Engineer: The target is a DUF3562 domain-containing protein from Intrasporangiaceae: MTGVDEATALEQVRQGLSARFPTVAPSTVRAVVDDVYAVLDGPVRDYVPLLVERASRDRLRELAKRSGDRQRLVGSGPSGG

The starting nanobody, numbered sequentially rather than by an antibody scheme: QVQLQESGGGLVQAGGSLRLSCAASGTTLSDAILGWYRQAPGKERELVAGITDGGFTRYADSVKSRFTISRDNAKNTVYLQMNSLKPEDTAVYYCAALFPGGRIIEYWGQGTQVTVSS

Predicted complex (target, then binder):
């Protein structure tokens, strides 16, 4: 087990999620992944990146959906500036 | 009574291919995180490949580009396509299913032997 291997796997998770959710800022994707990772407890360590991807994907889907709903309401009105 | 059953193992010459299958009964795999592990004698089990319910895949560096994990939810089955096999791929291969939730539940198959001759 190496922390370098886990960090590399989590970077792959972040990149895949950014591609899947292009309307979500990469900094937001990183924050979600970091939050999910920080609270993950007790599973087989080899599965940690897969568990993080799944939980992060669910949260990002909610965020993208809520942002899209707000964008439809706000983005249909006048743009600032 | 959840059961995972591996099949498709056997003897193969170096450079050859095998396709492992793992079929589940007693549960539906569509929501599971699925994986293939292997264990050679005297070694610890290592994750070979994993796949989420959404299709995100992860591979061990030693098998990357040679092995492909896939799932067929209609057949309740996960596969491992193994190409360009090397003698160092010789191991017992285990299917695993992980059901995340409030309490993570983990199931393992009995394993199937893969032997790669040089």
């Amino acid at each position: 087990m190496t922390g370098v291997d886990e960090a590399t796997a989590l970077e792959q998770v972040r990149q895949g999620l950014s591609a899947r959710f292009p309307t979500v800022a990469p900094s937001t994707v990183r924050a979600v992944v970091d939050d999910v990772y920080a609270v993950l407890d007790g599973p087989v360590r080899d599965y940690v990146p897969l568990l993080v991807e799944r939980a992060s994907r669910d949260r990002l889907r909610e965020l993208a959906k809520r942002s899209g709903d707000r964008q439809r309401l706000v983005g249909s009105g006048p743009s600032g500036g | 009574q959840v059961q995972l059953q591996e099949s498709g193992g056997g003897l193969v010459q170096a450079g050859g291919s095998l396709r492992l299958s793992c079929a589940a009964s007693g549960t539906t795999l569509s929501d599971a995180i699925l994986g293939w592990y292997r264990q050679a004698p005297g070694k610890e089990r290592e994750l070979v490949a994993g796949i989420t319910d959404g299709g995100f895949t992860r591979y061990a560096d030693s098998v990357k580009s040679r092995f492909t994990i896939s799932r067929d939810n209609a057949k309740n089955t996960v596969y491992l396509q193994m190409n360009s096999l090397k003698p160092e791929d010789t191991a017992v291969y285990y299917c695993a299913a992980l059901f995340p939730g409030g309490r993570i539940i983990e199931y393992w198959g009995q394993g199937t032997q893969v032997t790669v001759s040089s």

Analyst: Every structure and effect on binding here comes from computation, not experiment.

Engineer: The first trial is I33Y in the binder's CDR1. The starting baseline has no reliable pose, so the isoleucine's contacts are unknown. Is this a predicted improvement or a regression?

Analyst: A regression. The variant has no reliable pose either, so the comparison is uncertain and contacts cannot explain it.

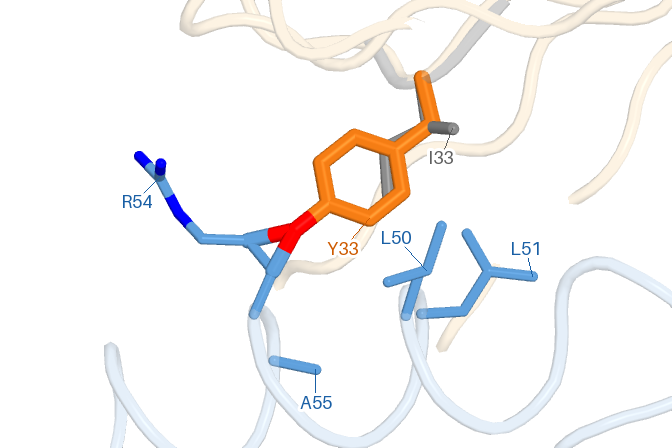
I33Y near target L50, L51 and R54, with the old side chain gray, the new one orange and target residues blue. Throughout, dashed lines are the polar contacts of just the one model drawn; the discussion ignores those that don't recur across predictions.

Engineer: Do D31Q and I33G in CDR1, with D53T in CDR2, sacrifice binding strength?

Analyst: Yes, predicted strength falls, though again neither design has a trustworthy placement.

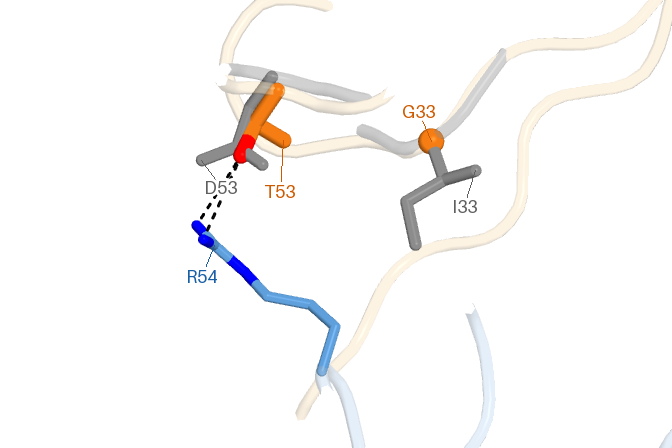
I33G and D53T near target R54, with the old binder overlaid on the new pose.

Engineer: If the baseline acquires G35L in CDR1 plus G50V and R58V in CDR2, which way does binding move?

Analyst: Downward, the prediction suggests. All three add hydrophobic side chains, but without a dependable pose their partners are unknown.

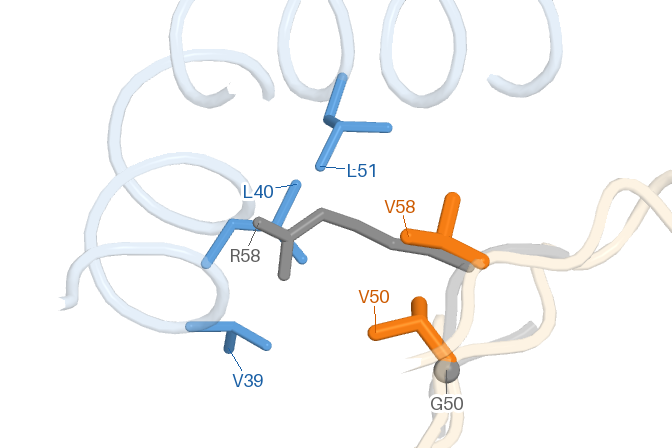
R58V and G50V with target V39, L40 and L51, the old binder overlaid on the new pose.

Engineer: Do G35N, D53P and R58D together enhance affinity?

Analyst: No, predicted affinity is diminished. The placement remains uncertain, so no structural reason can be given.

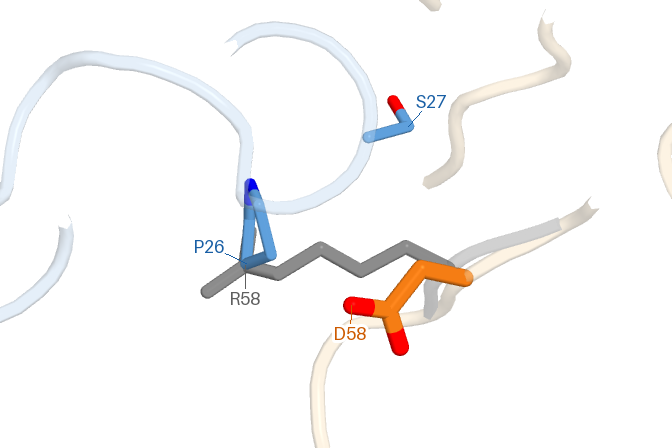
R58D near target P26 and S27, with the old binder overlaid on the new pose.

Engineer: Does T52N, at a CDR2 threonine with no established contacts, strengthen binding?

Analyst: Yes, predicted binding strengthens, and a credible pose emerges. Binder N52 hydrogen-bonds to target E53 and the backbone of target L50, and also rests against L50. Asparagine's amide reaches farther than threonine's hydroxyl, which may let it bridge both partners. T52N joins the baseline.

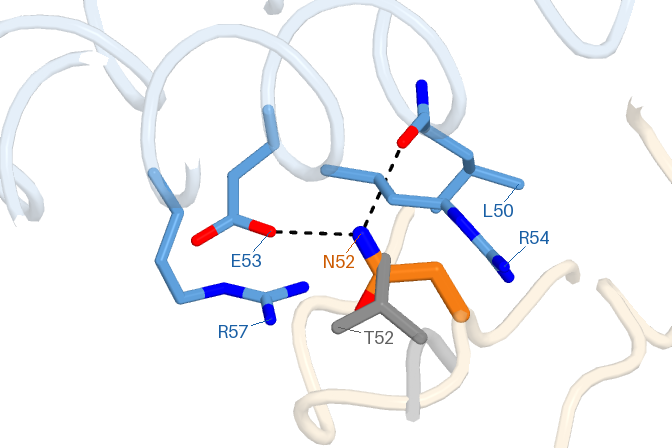
T52N with target L50, E53, R54 and R57.

Engineer: Binder G50 grazes target L50, binder D53 forms salt bridges with target R54 and R57, and L98 in CDR3 lies against target V44 and Y47. Are G50Y, D53Y and L98N a help or a hindrance?

Analyst: A large predicted hindrance, with no reliable pose left. Crowding, lost charge pairing or lost hydrophobic contact could each contribute.

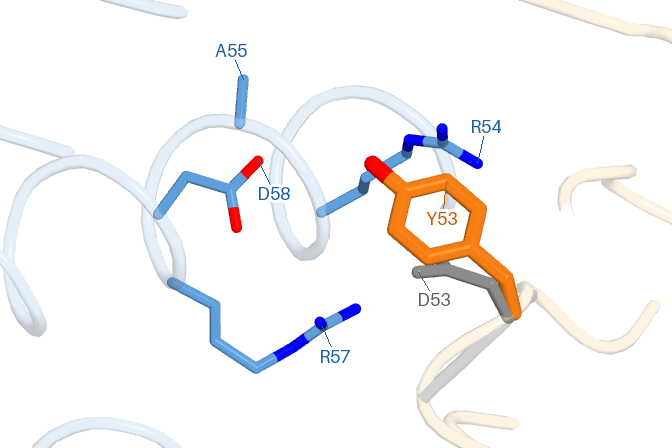
D53Y with target R54, R57 and D58, the variant overlaid on the earlier pose.

Engineer: Next come D53G, R58K and A96K. Binder D53 pairs with those arginines, binder R58 contacts target P49 and hydrogen-bonds to target D46's backbone, and A96 in CDR3 brushes target Y47. Improvement or regression?

Analyst: A steep predicted regression, and the placement becomes doubtful. Removing the acid or placing a charge beside the target's aromatic ring might be responsible, but neither is isolated.

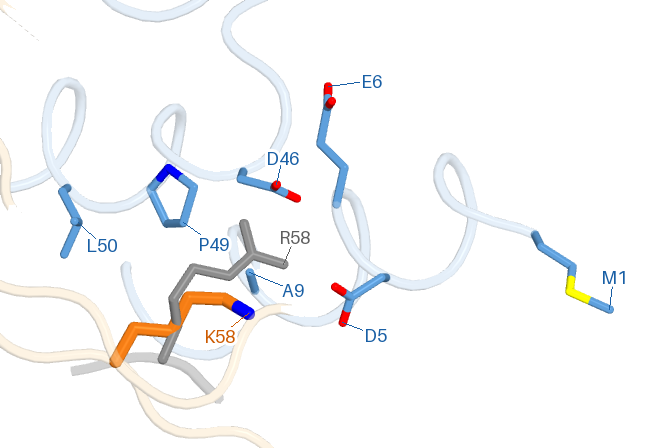
R58K with target D46, P49 and L50.

Engineer: Binder E106 in CDR3 only skims target Y47. Does E106W sacrifice strength?

Analyst: Yes, a great deal in the prediction, which no longer gives a dependable pose. Tryptophan may be too bulky here; a light contact need not mean spare room.

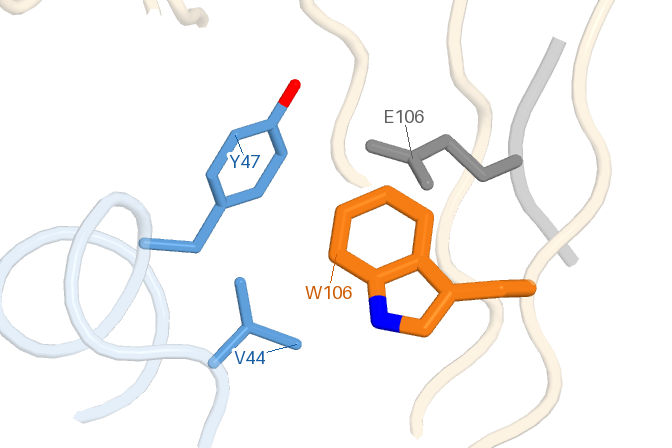
E106W with target V44 and Y47.

Engineer: Suppose the baseline takes D53I, F56S and R58K. Binder D53 and R58 keep the contacts just described, and F56 in CDR2 nestles against target Q12, V13, P49, L50 and E53. Where does binding go?

Analyst: Sharply downward, most likely, with no convincing modelled pose. Serine cannot cover the surface that phenylalanine does, and isoleucine cannot form salt bridges, so either could matter.

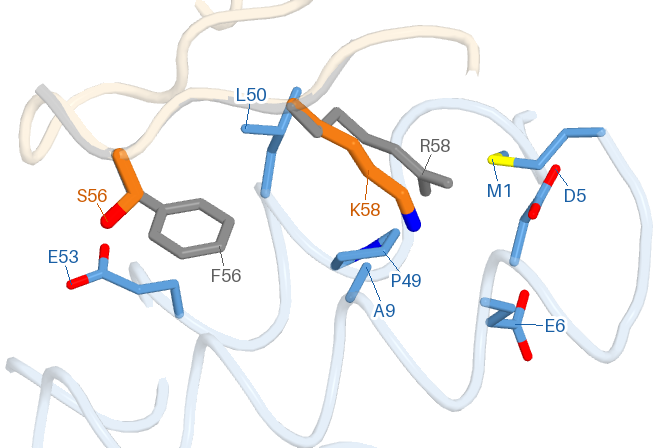
R58K and F56S with target P49, L50 and E53, the variant overlaid on the earlier pose.

Engineer: Binder I33 now sits against target Y47, L50 and L51. Does I33W enhance affinity?

Analyst: No, predicted affinity is greatly diminished and the pose is unreliable. The patch is hydrophobic, but probably fits a compact branched side chain better than a broad ring.

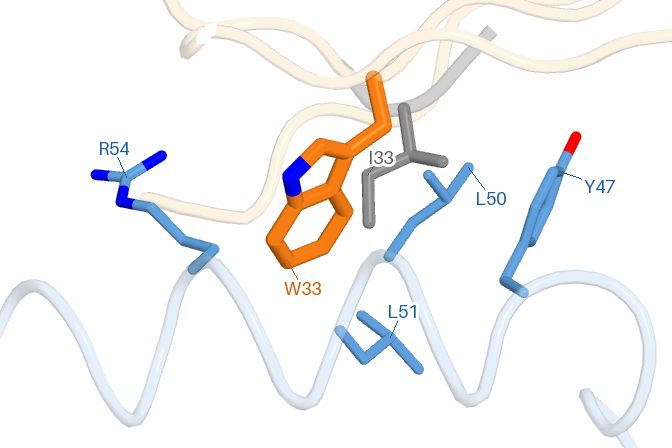
I33W with target Y47, L50, L51 and R54.

Engineer: Binder I51 in CDR2 has only marginal contact with target L50. Does I51F strengthen binding?

Analyst: No, predicted binding weakens and the pose becomes uncertain. So slight a contact explains little; perhaps the ring disturbs the loop's own packing.

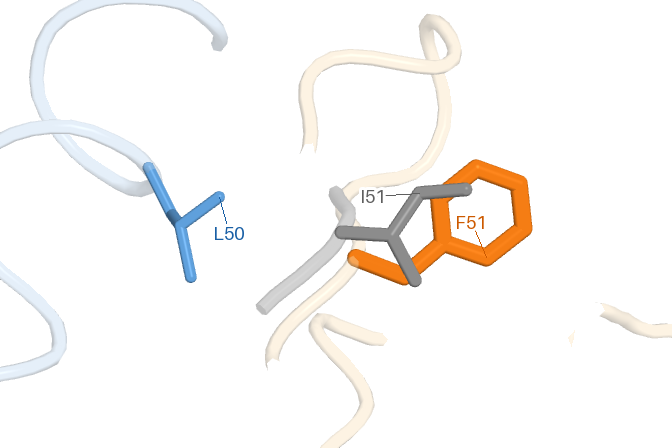
I51F with target L50.

Engineer: What is your verdict on G50L, I51F and R58G? Binder G50 and I51 graze target L50, while binder R58 contacts target D46 and P49.

Analyst: A severe predicted hindrance, without a credible pose. I51F is already unfavorable alone, and the other two mutations cannot be separated.

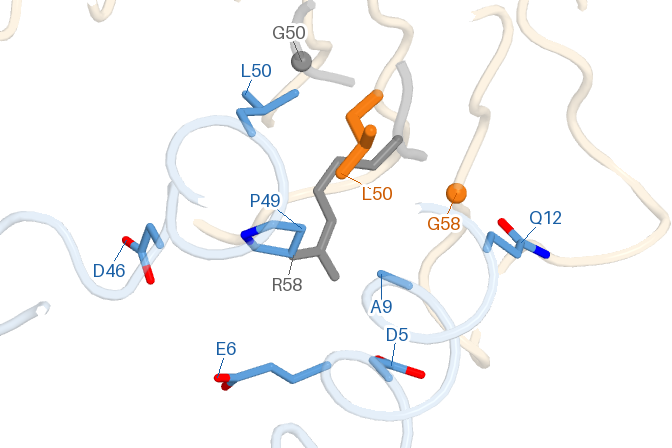
R58G and G50L with target D46, P49 and L50.

Engineer: R58M replaces that same binder arginine, which hydrogen-bonds to target D46's backbone and touches target P49. Improvement or regression?

Analyst: A predicted improvement. Methionine gives up the hydrogen bond but lies against target P49 and L50, which plausibly suit a long, flexible, nonpolar side chain. In the binder's framework, L47 gains contact with target Y47, A60 meets target G3, and D61 makes a backbone hydrogen bond with G3 while losing its like-charge proximity to target D5. R58M joins T52N in the baseline.

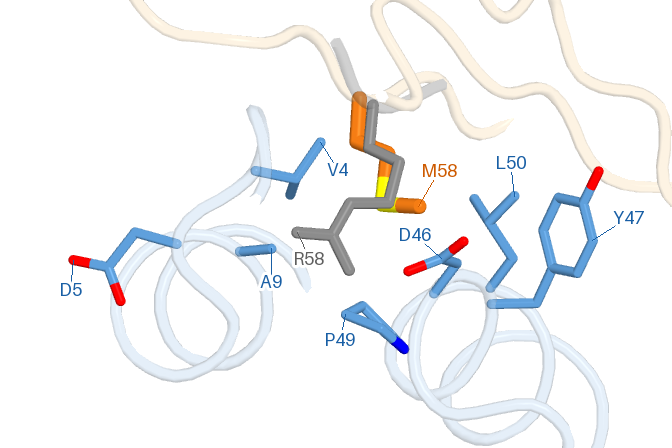
R58M with target D46, Y47, P49 and L50.

Engineer: Binder G35, I51 and G54 lightly touch target Y47, L50 and R57, respectively. Do G35P, I51W and G54R sacrifice strength?

Analyst: Yes, predicted strength drops heavily, and no pose is dependable. Proline may strain the backbone, tryptophan may crowd the loop, and the new arginine may repel target R57.

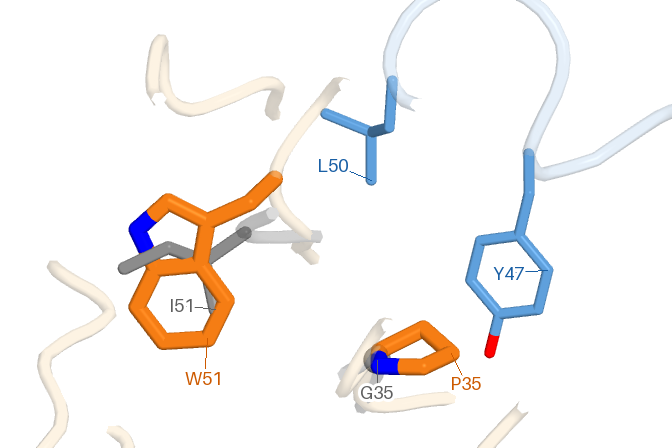
I51W and G35P with target Y47 and L50, the variant overlaid on the earlier pose.

Engineer: Binder N52 hydrogen-bonds to target L50 and E53, F56 contacts target Q12, V13, L50 and E53, and Y59 in CDR2 brushes target V4. Which way do N52L, F56Y and Y59N move binding?

Analyst: Far downward in the prediction, leaving the placement uncertain. Leucine cannot make asparagine's side-chain hydrogen bonds, a plausible cause, though the other mutations may contribute.

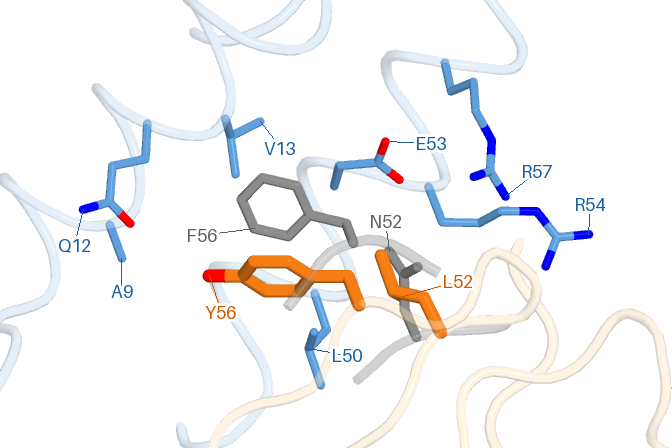
F56Y and N52L with target Q12, V13, L50 and E53.

Engineer: Binder G35 just reaches target Y47. Does G35A enhance affinity?

Analyst: No, predicted affinity is comparable. The added methyl rests on target Y47 and binder E106 gains a hydrogen bond to it, but binder L47 loses contact with it. These shifts may cancel, and the baseline keeps glycine.

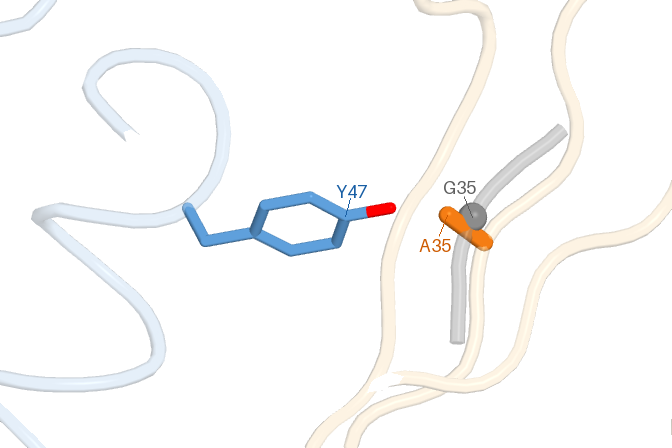
G35A with target Y47.

Engineer: On the present baseline, where binder I33 contacts target Y47, L50 and L51, does I33Y strengthen binding?

Analyst: No, predicted binding gets much weaker. Tyrosine keeps those partners and adds target R54. However, binder D31 and D61 lose backbone hydrogen bonds to target R54 and G3, respectively, and binder L47 leaves target Y47. The ring may wedge the surfaces apart, consistent with the tryptophan result.

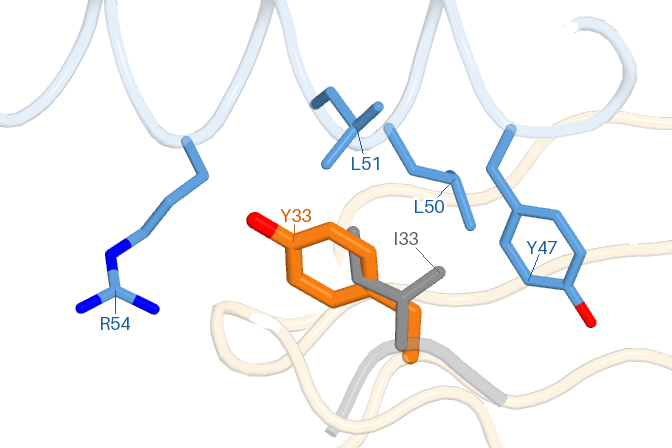
I33Y with target Y47, L50, L51 and R54.

Engineer: Are G35R, G50E and D53N a help or a hindrance? The binder glycines skim target Y47 and L50, and the aspartate pairs with target R54 and R57.

Analyst: A major predicted hindrance, with no trustworthy pose. Two charges arrive beside hydrophobic surface while the salt-bridging charge disappears, and any of these could be costly.

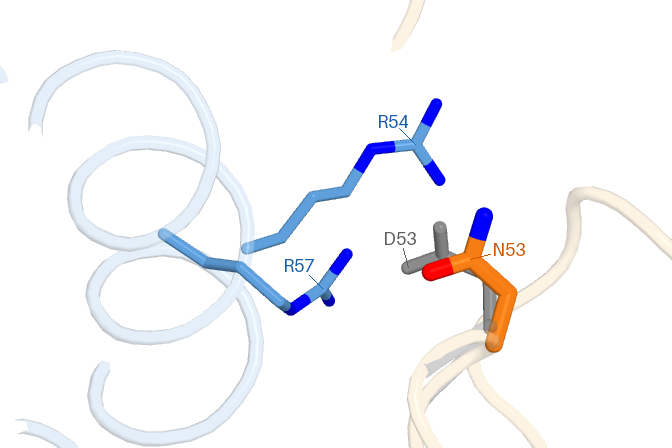
D53N with target R54 and R57, the variant overlaid on the earlier pose.

Engineer: Consider G54Y, L98Y and E106Q. Binder G54 grazes target R57, L98 contacts target V44, Y47 and L51, and E106 brushes target Y47. Improvement or regression?

Analyst: A predicted improvement. Binder Y54 lies along target R54, R57, D58 and R61, hydrogen-bonding to the last two. Binder Y98 keeps leucine's partners. Binder Q106 packs against target Y47 and hydrogen-bonds to it, and framework Y37 gains a hydrogen bond to it too. Binder D31 loses its backbone hydrogen bond to target R54, and binder D53 its salt bridge to target R57.

Tyrosine plausibly suits that charged helix, offering a ring for the long side chains and a hydroxyl for their polar ends. No single mutation can take the credit, and all three are carried forward.

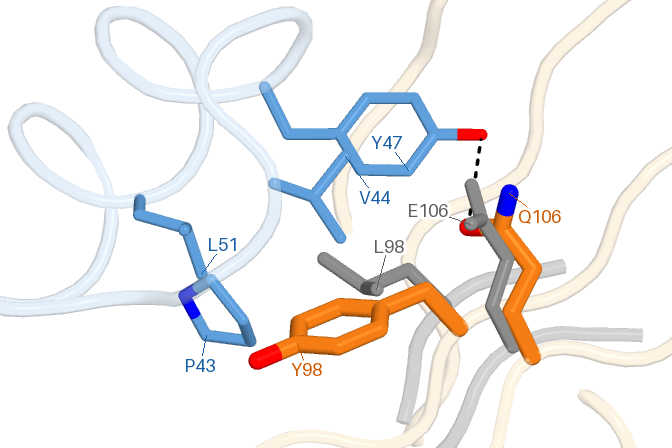
L98Y and E106Q with target P43, V44, Y47 and L51.

Engineer: Which design is best overall?

Analyst: The one carrying T52N, G54Y, R58M, L98Y and E106Q, predicted to bind far better than the start, with a confidently modelled interface: QVQLQESGGGLVQAGGSLRLSCAASGTTLSDAILGWYRQAPGKERELVAGINDYGFTMYADSVKSRFTISRDNAKNTVYLQMNSLKPEDTAVYYCAAYFPGGRIIQYWGQGTQVTVSS

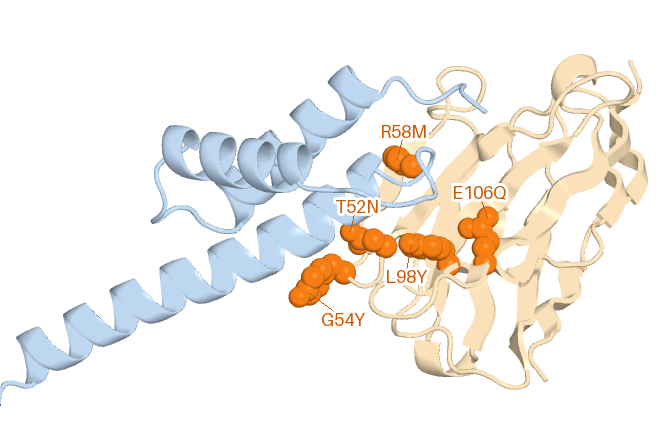
The final complex, with the target pale blue, the binder pale orange and side chains that differ from the start as orange spheres.

Engineer: What does this target want from a binder?

Analyst: The predictions favor close-fitting cover for the hydrophobic patch of target V44, Y47, P49, L50 and L51. The binder supplies compact I33, flexible M58, aromatic F56 and Y98, and further packing from L47 and P100.

Around that patch, they favor well-placed polar partners: binder N52 for target E53 and the L50 backbone, binder Y37 and Q106 for target Y47, acidic binder D53 for target R54, and binder Y54 for target D58 and R61. Support for N52 and M58 is clearest, since each succeeds alone.

They disfavor large rings at binder positions 33 and 51, and tryptophan at 106. More tentatively, since the evidence comes from combined mutations, they favor keeping the acid at binder position 53 and avoiding bulk or charge at 35 and 50.